A phenylalanine flanked by prolines, in a loop between a helix and a strand, was the most distinctive residue of this site. The target was an Ecp2 effector protein domain-containing protein from Ophiocordyceps, possibly just one domain of it, and the binder was an antibody Fv. Nothing was measured experimentally: all structures and binding effects were computational predictions.

Target sequence: MRPFFVLICSLVLAEGRILRPKSYSRFFPTKQTRANITDTAQMEKRDYNTAHCSGPDPASIKVIREGINYLSSLGGPPFLPQGPGSCSRVSCSWNSAIWLCNDNPSTLLISNWPDVARSAQRIVDACSELKTDGGRVKGYSIEPGGWRVVIGHTVC

Starting antibody: VH: EVQLVESGGVVVQPGGSLRLSCAASGFTSSNYNMSWVRQAPGKGLEWVSLIFVPGDIKYYADSVKGRFTISRDNSKNSLYLQMSSLRAEDTALYYCASVYFDYDSPRFTGIDVWGKGTTVTVSS VL: DIQMTQSPSSLSASVGDRVTITCQASQVIYFELNWYQQKPGKAPKLLIYDASSLHTGVPSRFSGSGSGTDFTFTISSLQPEDIATYYCQQSLKFPWTFGPGTKVDIK

Numbering runs sequentially along each chain. Antibody residues are marked heavy or light, and all others belong to the target.

The phenylalanine, Phe79, was surrounded at the start by heavy Phe52 and Pro54 from CDR-H2 and heavy Phe101 and Tyr103 from CDR-H3. The light chain covered the helix bearing Tyr70 and Ser73. Each mutant was built on and compared with the template, meaning the best design up to that point.

The first mutant combined heavy p.Phe101Trp with light p.Leu92Ala. Heavy Phe101 had rested on Phe79, while light Leu92, in CDR-L3, had lain against Ser73 and Leu74 and formed a backbone hydrogen bond with Gly75. The predicted effect was strongly negative, and no reliable complex emerged. The larger ring may have crowded the loop, or alanine may have left too little hydrophobic surface.

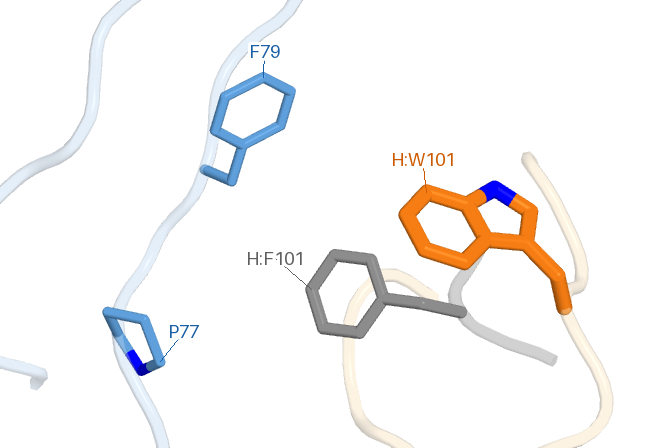
Heavy p.Phe101Trp overlaid on the template near Pro77 and Phe79, with the old side chain gray, the new one orange and target residues blue. Dashes in these pictures mark polar contacts in a single prediction; only those that persist from model to model count as bonds in the text.

Next came heavy p.Pro106Tyr with light p.Tyr30Ile and p.Glu32Phe. The CDR-H3 proline had touched Val90 and Trp113. In CDR-L1, light Tyr30 had contacted Phe28 and Tyr70 and hydrogen-bonded to the backbone of Asn69 and Tyr70, while light Glu32 had touched and hydrogen-bonded to Tyr70. The combination was expected to reduce affinity greatly. Its placement was uncertain, but both light-chain substitutions removed polar groups that had engaged the helix, a plausible cost.

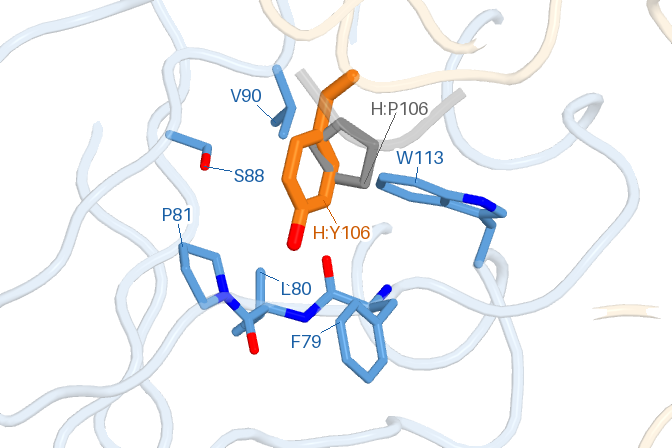
Heavy p.Pro106Tyr overlaid on the template near Leu80, Val90 and Trp113.

Heavy p.Pro54Val was paired with light p.Leu92His, altering one residue that lay on Phe79 and another that lay on Ser73 and Leu74. The predicted effect was large and negative, with no dependable binding mode. Losing proline could have loosened CDR-H2, and polar histidine could have suited Leu74 poorly.

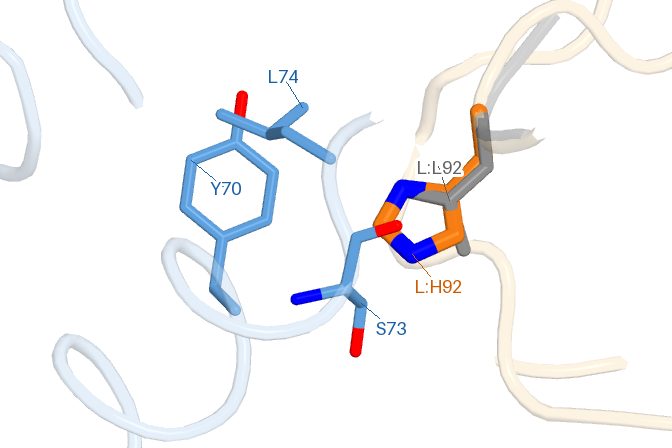
Light p.Leu92His overlaid on the template near Tyr70, Ser73 and Leu74.

Another mutant carried heavy p.Tyr103Met with light p.Phe31Tyr and p.Leu92Thr. The original residues had contacted, respectively, Phe79, the pair Phe28 and Tyr70, and the stretch from Ser73 to Gly75. These substitutions were expected to reduce affinity sharply, and the antibody could not be placed convincingly. Light Leu92 had now changed in three unfavorable mutants, suggesting that it mattered, although it had never changed alone.

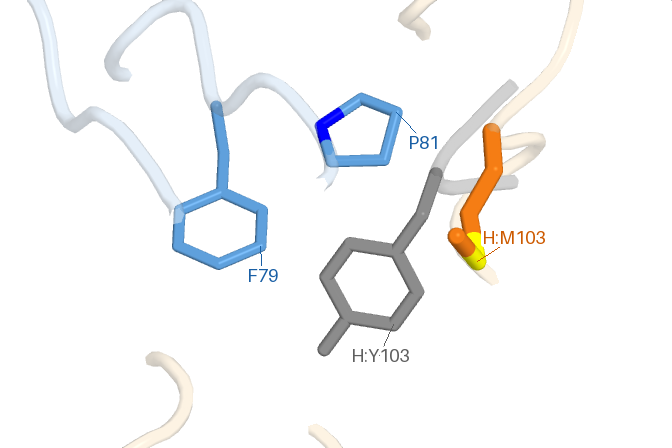
Heavy p.Tyr103Met overlaid on the template near Phe79 and Pro81.

Heavy p.Phe101His and p.Ser105Gly changed a ring on Phe79 and a serine that only grazed Pro29, Thr30 and Arg89. The predicted effect was essentially neutral, so the template was retained. In a shifted pose, heavy His101 still met Phe79, and heavy Gly105 brushed Phe79 and Ser88. Heavy Pro106 gained a backbone hydrogen bond with Phe79, light Phe31 reached Arg20, and light Glu32 reached Leu74. Heavy Phe52 and Tyr103, however, lost Phe79, so gains and losses may have cancelled.

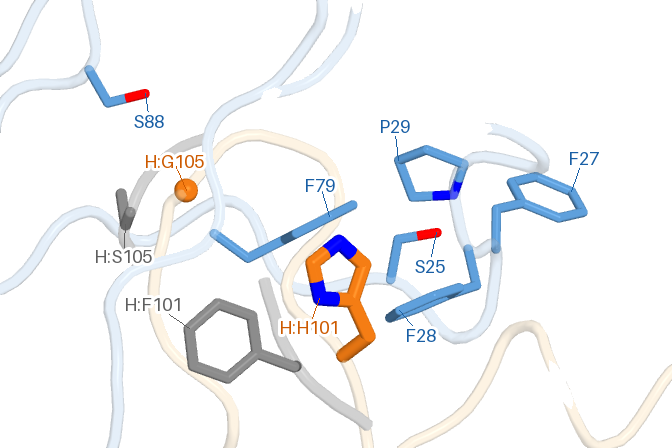
Heavy p.Phe101His and p.Ser105Gly near Phe28, Pro29, Phe79 and Ser88, with the template overlaid on the mutant's pose.

Heavy p.Pro54Leu and p.Pro106Trp replaced the prolines facing Phe79 and the Val90–Trp113 patch. For this pair the predicted effect was strongly negative, and the complex was poorly defined. Both replacements added bulk and removed a backbone constraint, so crowding and altered loop shape were each possible causes.

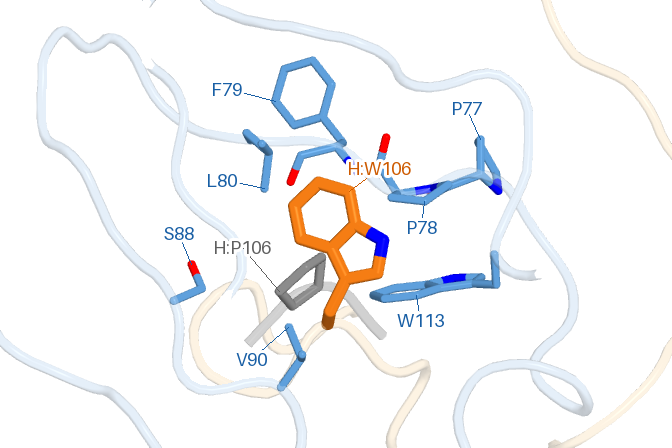
Heavy p.Pro106Trp overlaid on the template near Phe79, Leu80, Val90 and Trp113.

Heavy p.Ile57Val, made alone, shortened a CDR-H2 side chain that had touched Pro77 and Leu109. It was expected to reduce affinity greatly, and no trustworthy pose was found. Valine is only one carbon smaller, so the contact may have depended on isoleucine's full reach, though the contacts hardly explained so large an effect.

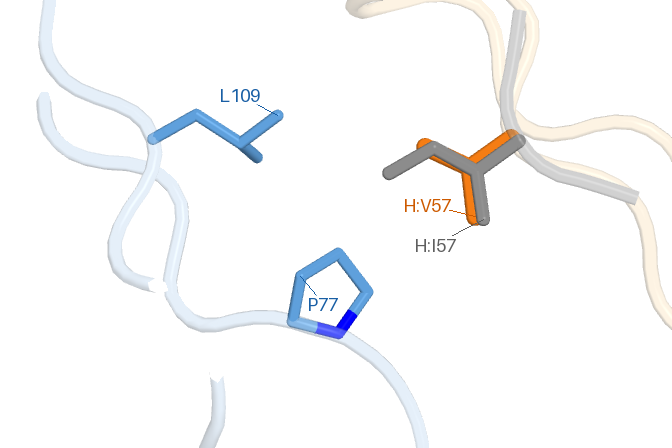
Heavy p.Ile57Val overlaid on the template near Pro77 and Leu109.

Heavy p.Tyr59Val and p.Arg107Glu were then joined with light p.Glu32Trp. Heavy Tyr59 had covered Gly76, heavy Arg107 had skimmed Pro29 and Tyr70, and light Glu32 had hydrogen-bonded to Tyr70. A strongly negative effect was predicted, without a settled pose. A lost ring, a reversed charge and added bulk beside the helix could each have contributed.

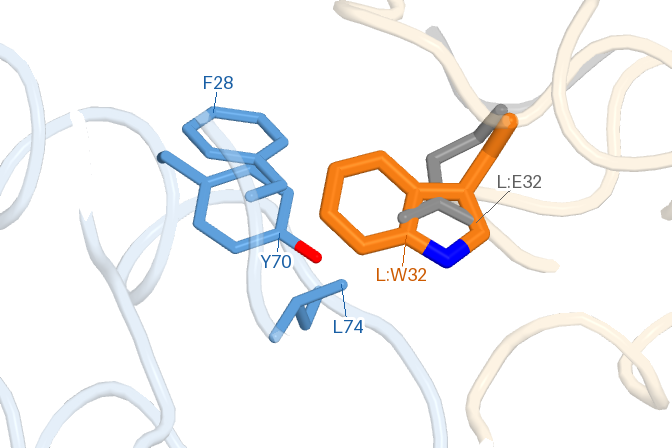
Light p.Glu32Trp overlaid on the template near Phe28, Tyr70 and Leu74.

Heavy p.Pro54Asn, p.Ile57Leu and p.Asp104Ser came together. The first two positions had touched Phe79, Pro77 and Leu109 between them, while the aspartate had formed a salt bridge with Lys31 and a hydrogen bond from its backbone to Ser88. The mutant was expected to reduce affinity severely and yielded no credible complex. Serine could not keep the salt bridge, but reshaping the hydrophobic CDR-H2 surface was also a possible cause.

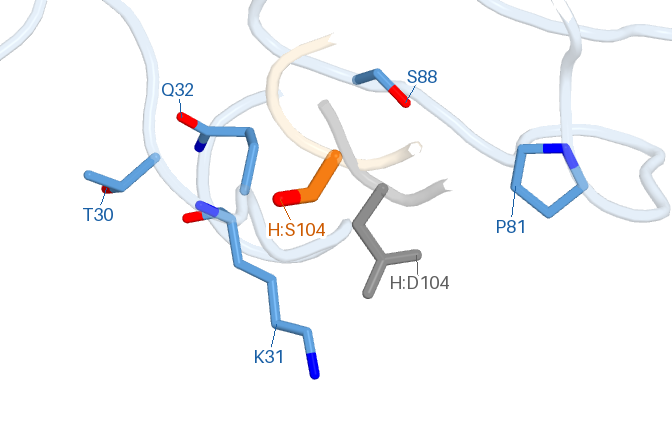
Heavy p.Asp104Ser overlaid on the template near Lys31, Pro81 and Ser88.

Heavy p.Ser105Glu changed only the serine lying loosely beside Pro29, Thr30 and Arg89. Its predicted effect was strongly negative, leaving the binding mode unresolved. Such faint contacts explained little. Since glycine had been tolerated here in a double mutant, the loop perhaps lacked room for a long, charged side chain.

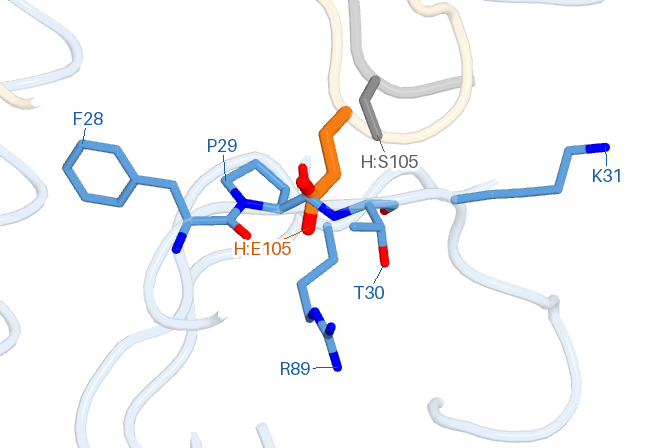
Heavy p.Ser105Glu overlaid on the template near Pro29, Thr30, Lys31 and Arg89.

Heavy p.Phe101Val and p.Tyr103Val, with light p.Phe31Asp, replaced rings that had rested on Phe79 and, in the light chain, on Phe28 and Tyr70. Together they were expected to reduce affinity greatly, and no convincing arrangement formed. Neither valine nor aspartate offers a broad, flat face, so aromatic packing was probably lost on both sides of the site.

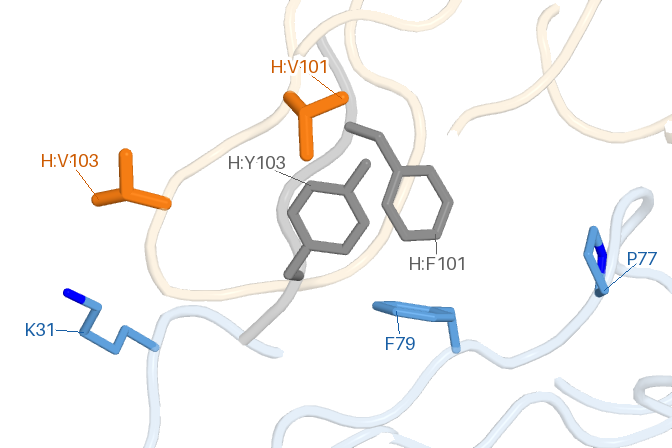
Heavy p.Tyr103Val and p.Phe101Val overlaid on the template near Lys31, Pro77 and Phe79.

Heavy p.Phe101Tyr added a hydroxyl to a ring that had touched Phe79. This substitution was expected to enhance affinity greatly, and the mutant became the template. The pose shifted, and heavy Tyr101 kept the Phe79 contact while hydrogen-bonding to the backbone of Pro77 and Phe79. Proline-rich loops often leave carbonyls unpaired, and tyrosine probably succeeded by reaching the backbone without giving up ring packing.

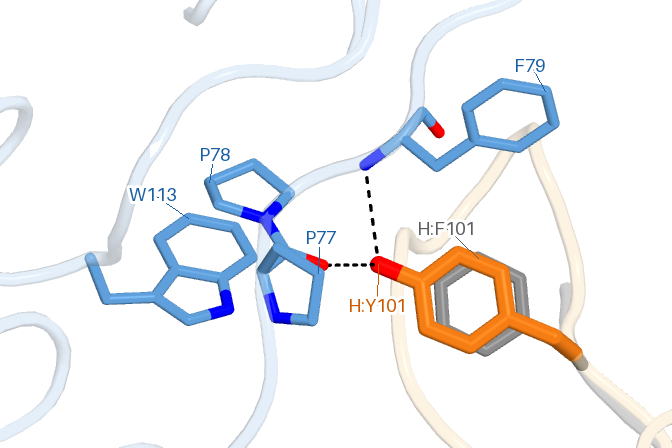
Heavy p.Phe101Tyr near Pro77, Pro78, Phe79 and Trp113.

On that template, light p.Glu32Leu and p.Lys93Arg replaced the glutamate bonded to Tyr70 and a CDR-L3 lysine resting on Ser73. The predicted effect was positive, and both were carried forward. With another shift in pose, light Leu32 only grazed Tyr70 and Leu74, light Arg93 only grazed Ser73 and Gly75, and heavy Pro106 lost Val90. These sparser contacts did not explain the gain. Leucine may have spared the cost of burying a charge without the bulk of the aromatic residues tried earlier, but its contribution was not isolated.

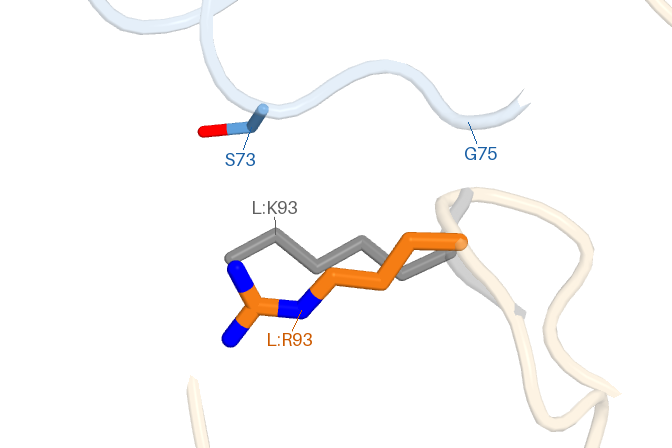
Light p.Lys93Arg near Ser73 and Gly75, with the template overlaid on the mutant's pose.

Heavy p.Pro106Ala and p.Gly110Tyr were then combined with light p.Arg93Lys, which restored the original lysine. The proline had by now been touching Leu80, Ser88 and Trp113, the CDR-H3 glycine had no lasting target contact, and the arginine had been brushing Ser73 and Gly75. The mutant was expected to enhance affinity and became the template.

Heavy Ala106 kept only Trp113, heavy Tyr110 made no lasting contact, and light Lys93 stayed marginal. As the pose shifted, heavy Tyr103 hydrogen-bonded through its backbone to Ser88, heavy Asp104 formed a backbone-to-backbone bond with Arg89, and light Leu32 settled on Tyr70. Heavy Tyr101 lost its bond to Pro77. A small, less constrained residue at heavy 106 may have let CDR-H3 align with the target's strand, though no single substitution could be credited.

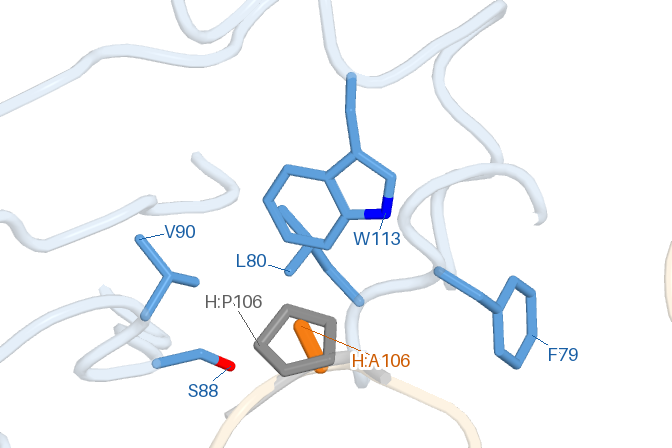
Heavy p.Pro106Ala near Leu80, Ser88, Val90 and Trp113, with the template overlaid on the mutant's pose.

This design was the best overall, with a confidently modelled interface and a strongly positive predicted effect relative to the start. It carried heavy p.Phe101Tyr, p.Pro106Ala and p.Gly110Tyr, and light p.Glu32Leu.

Final antibody: VH: EVQLVESGGVVVQPGGSLRLSCAASGFTSSNYNMSWVRQAPGKGLEWVSLIFVPGDIKYYADSVKGRFTISRDNSKNSLYLQMSSLRAEDTALYYCASVYYDYDSARFTYIDVWGKGTTVTVSS VL: DIQMTQSPSSLSASVGDRVTITCQASQVIYFLLNWYQQKPGKAPKLLIYDASSLHTGVPSRFSGSGSGTDFTFTISSLQPEDIATYYCQQSLKFPWTFGPGTKVDIK

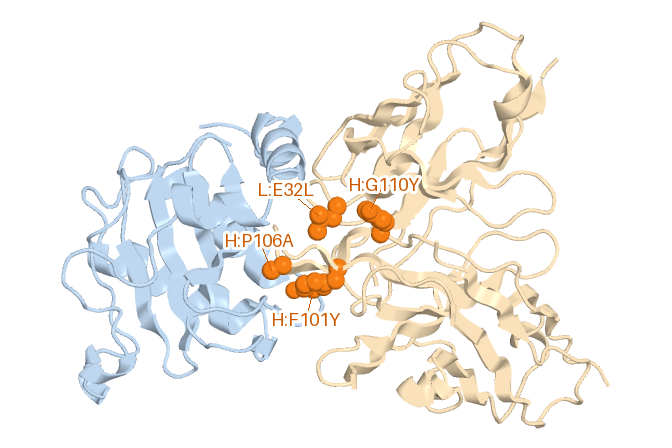
The whole final complex, with the target pale blue, the antibody pale orange and side chains differing from the start shown as orange spheres.

Above all, the predictions favored enclosing Phe79 with heavy Phe52, Pro54, Tyr101 and Tyr103, using tyrosine at heavy 101 to bond to the loop backbone as well. Beside that cluster, they favored isoleucine at heavy 57 against Pro77 and Leu109, and a CDR-H3 backbone paired with Ser88 and Arg89, with a small residue at heavy 106 facing Trp113. The starting salt bridge to Lys31 was absent from the final model.

At the helix, the favored design surrounded Tyr70 with hydrophobic light Tyr30, Phe31 and Leu32 and a hydrogen bond from heavy Arg107. Light Leu92 covered Ser73 and Leu74, and light Phe94 lay on Gly75.

The clearest changes to avoid, each predicted to be harmful alone, were valine at heavy 57 and glutamate at heavy 105. On weaker evidence from combined substitutions, the predictions also disfavored large aromatics at heavy 106 or light 32, replacing heavy Pro54 or light Leu92, and stripping away the rings that faced Phe79 and Tyr70.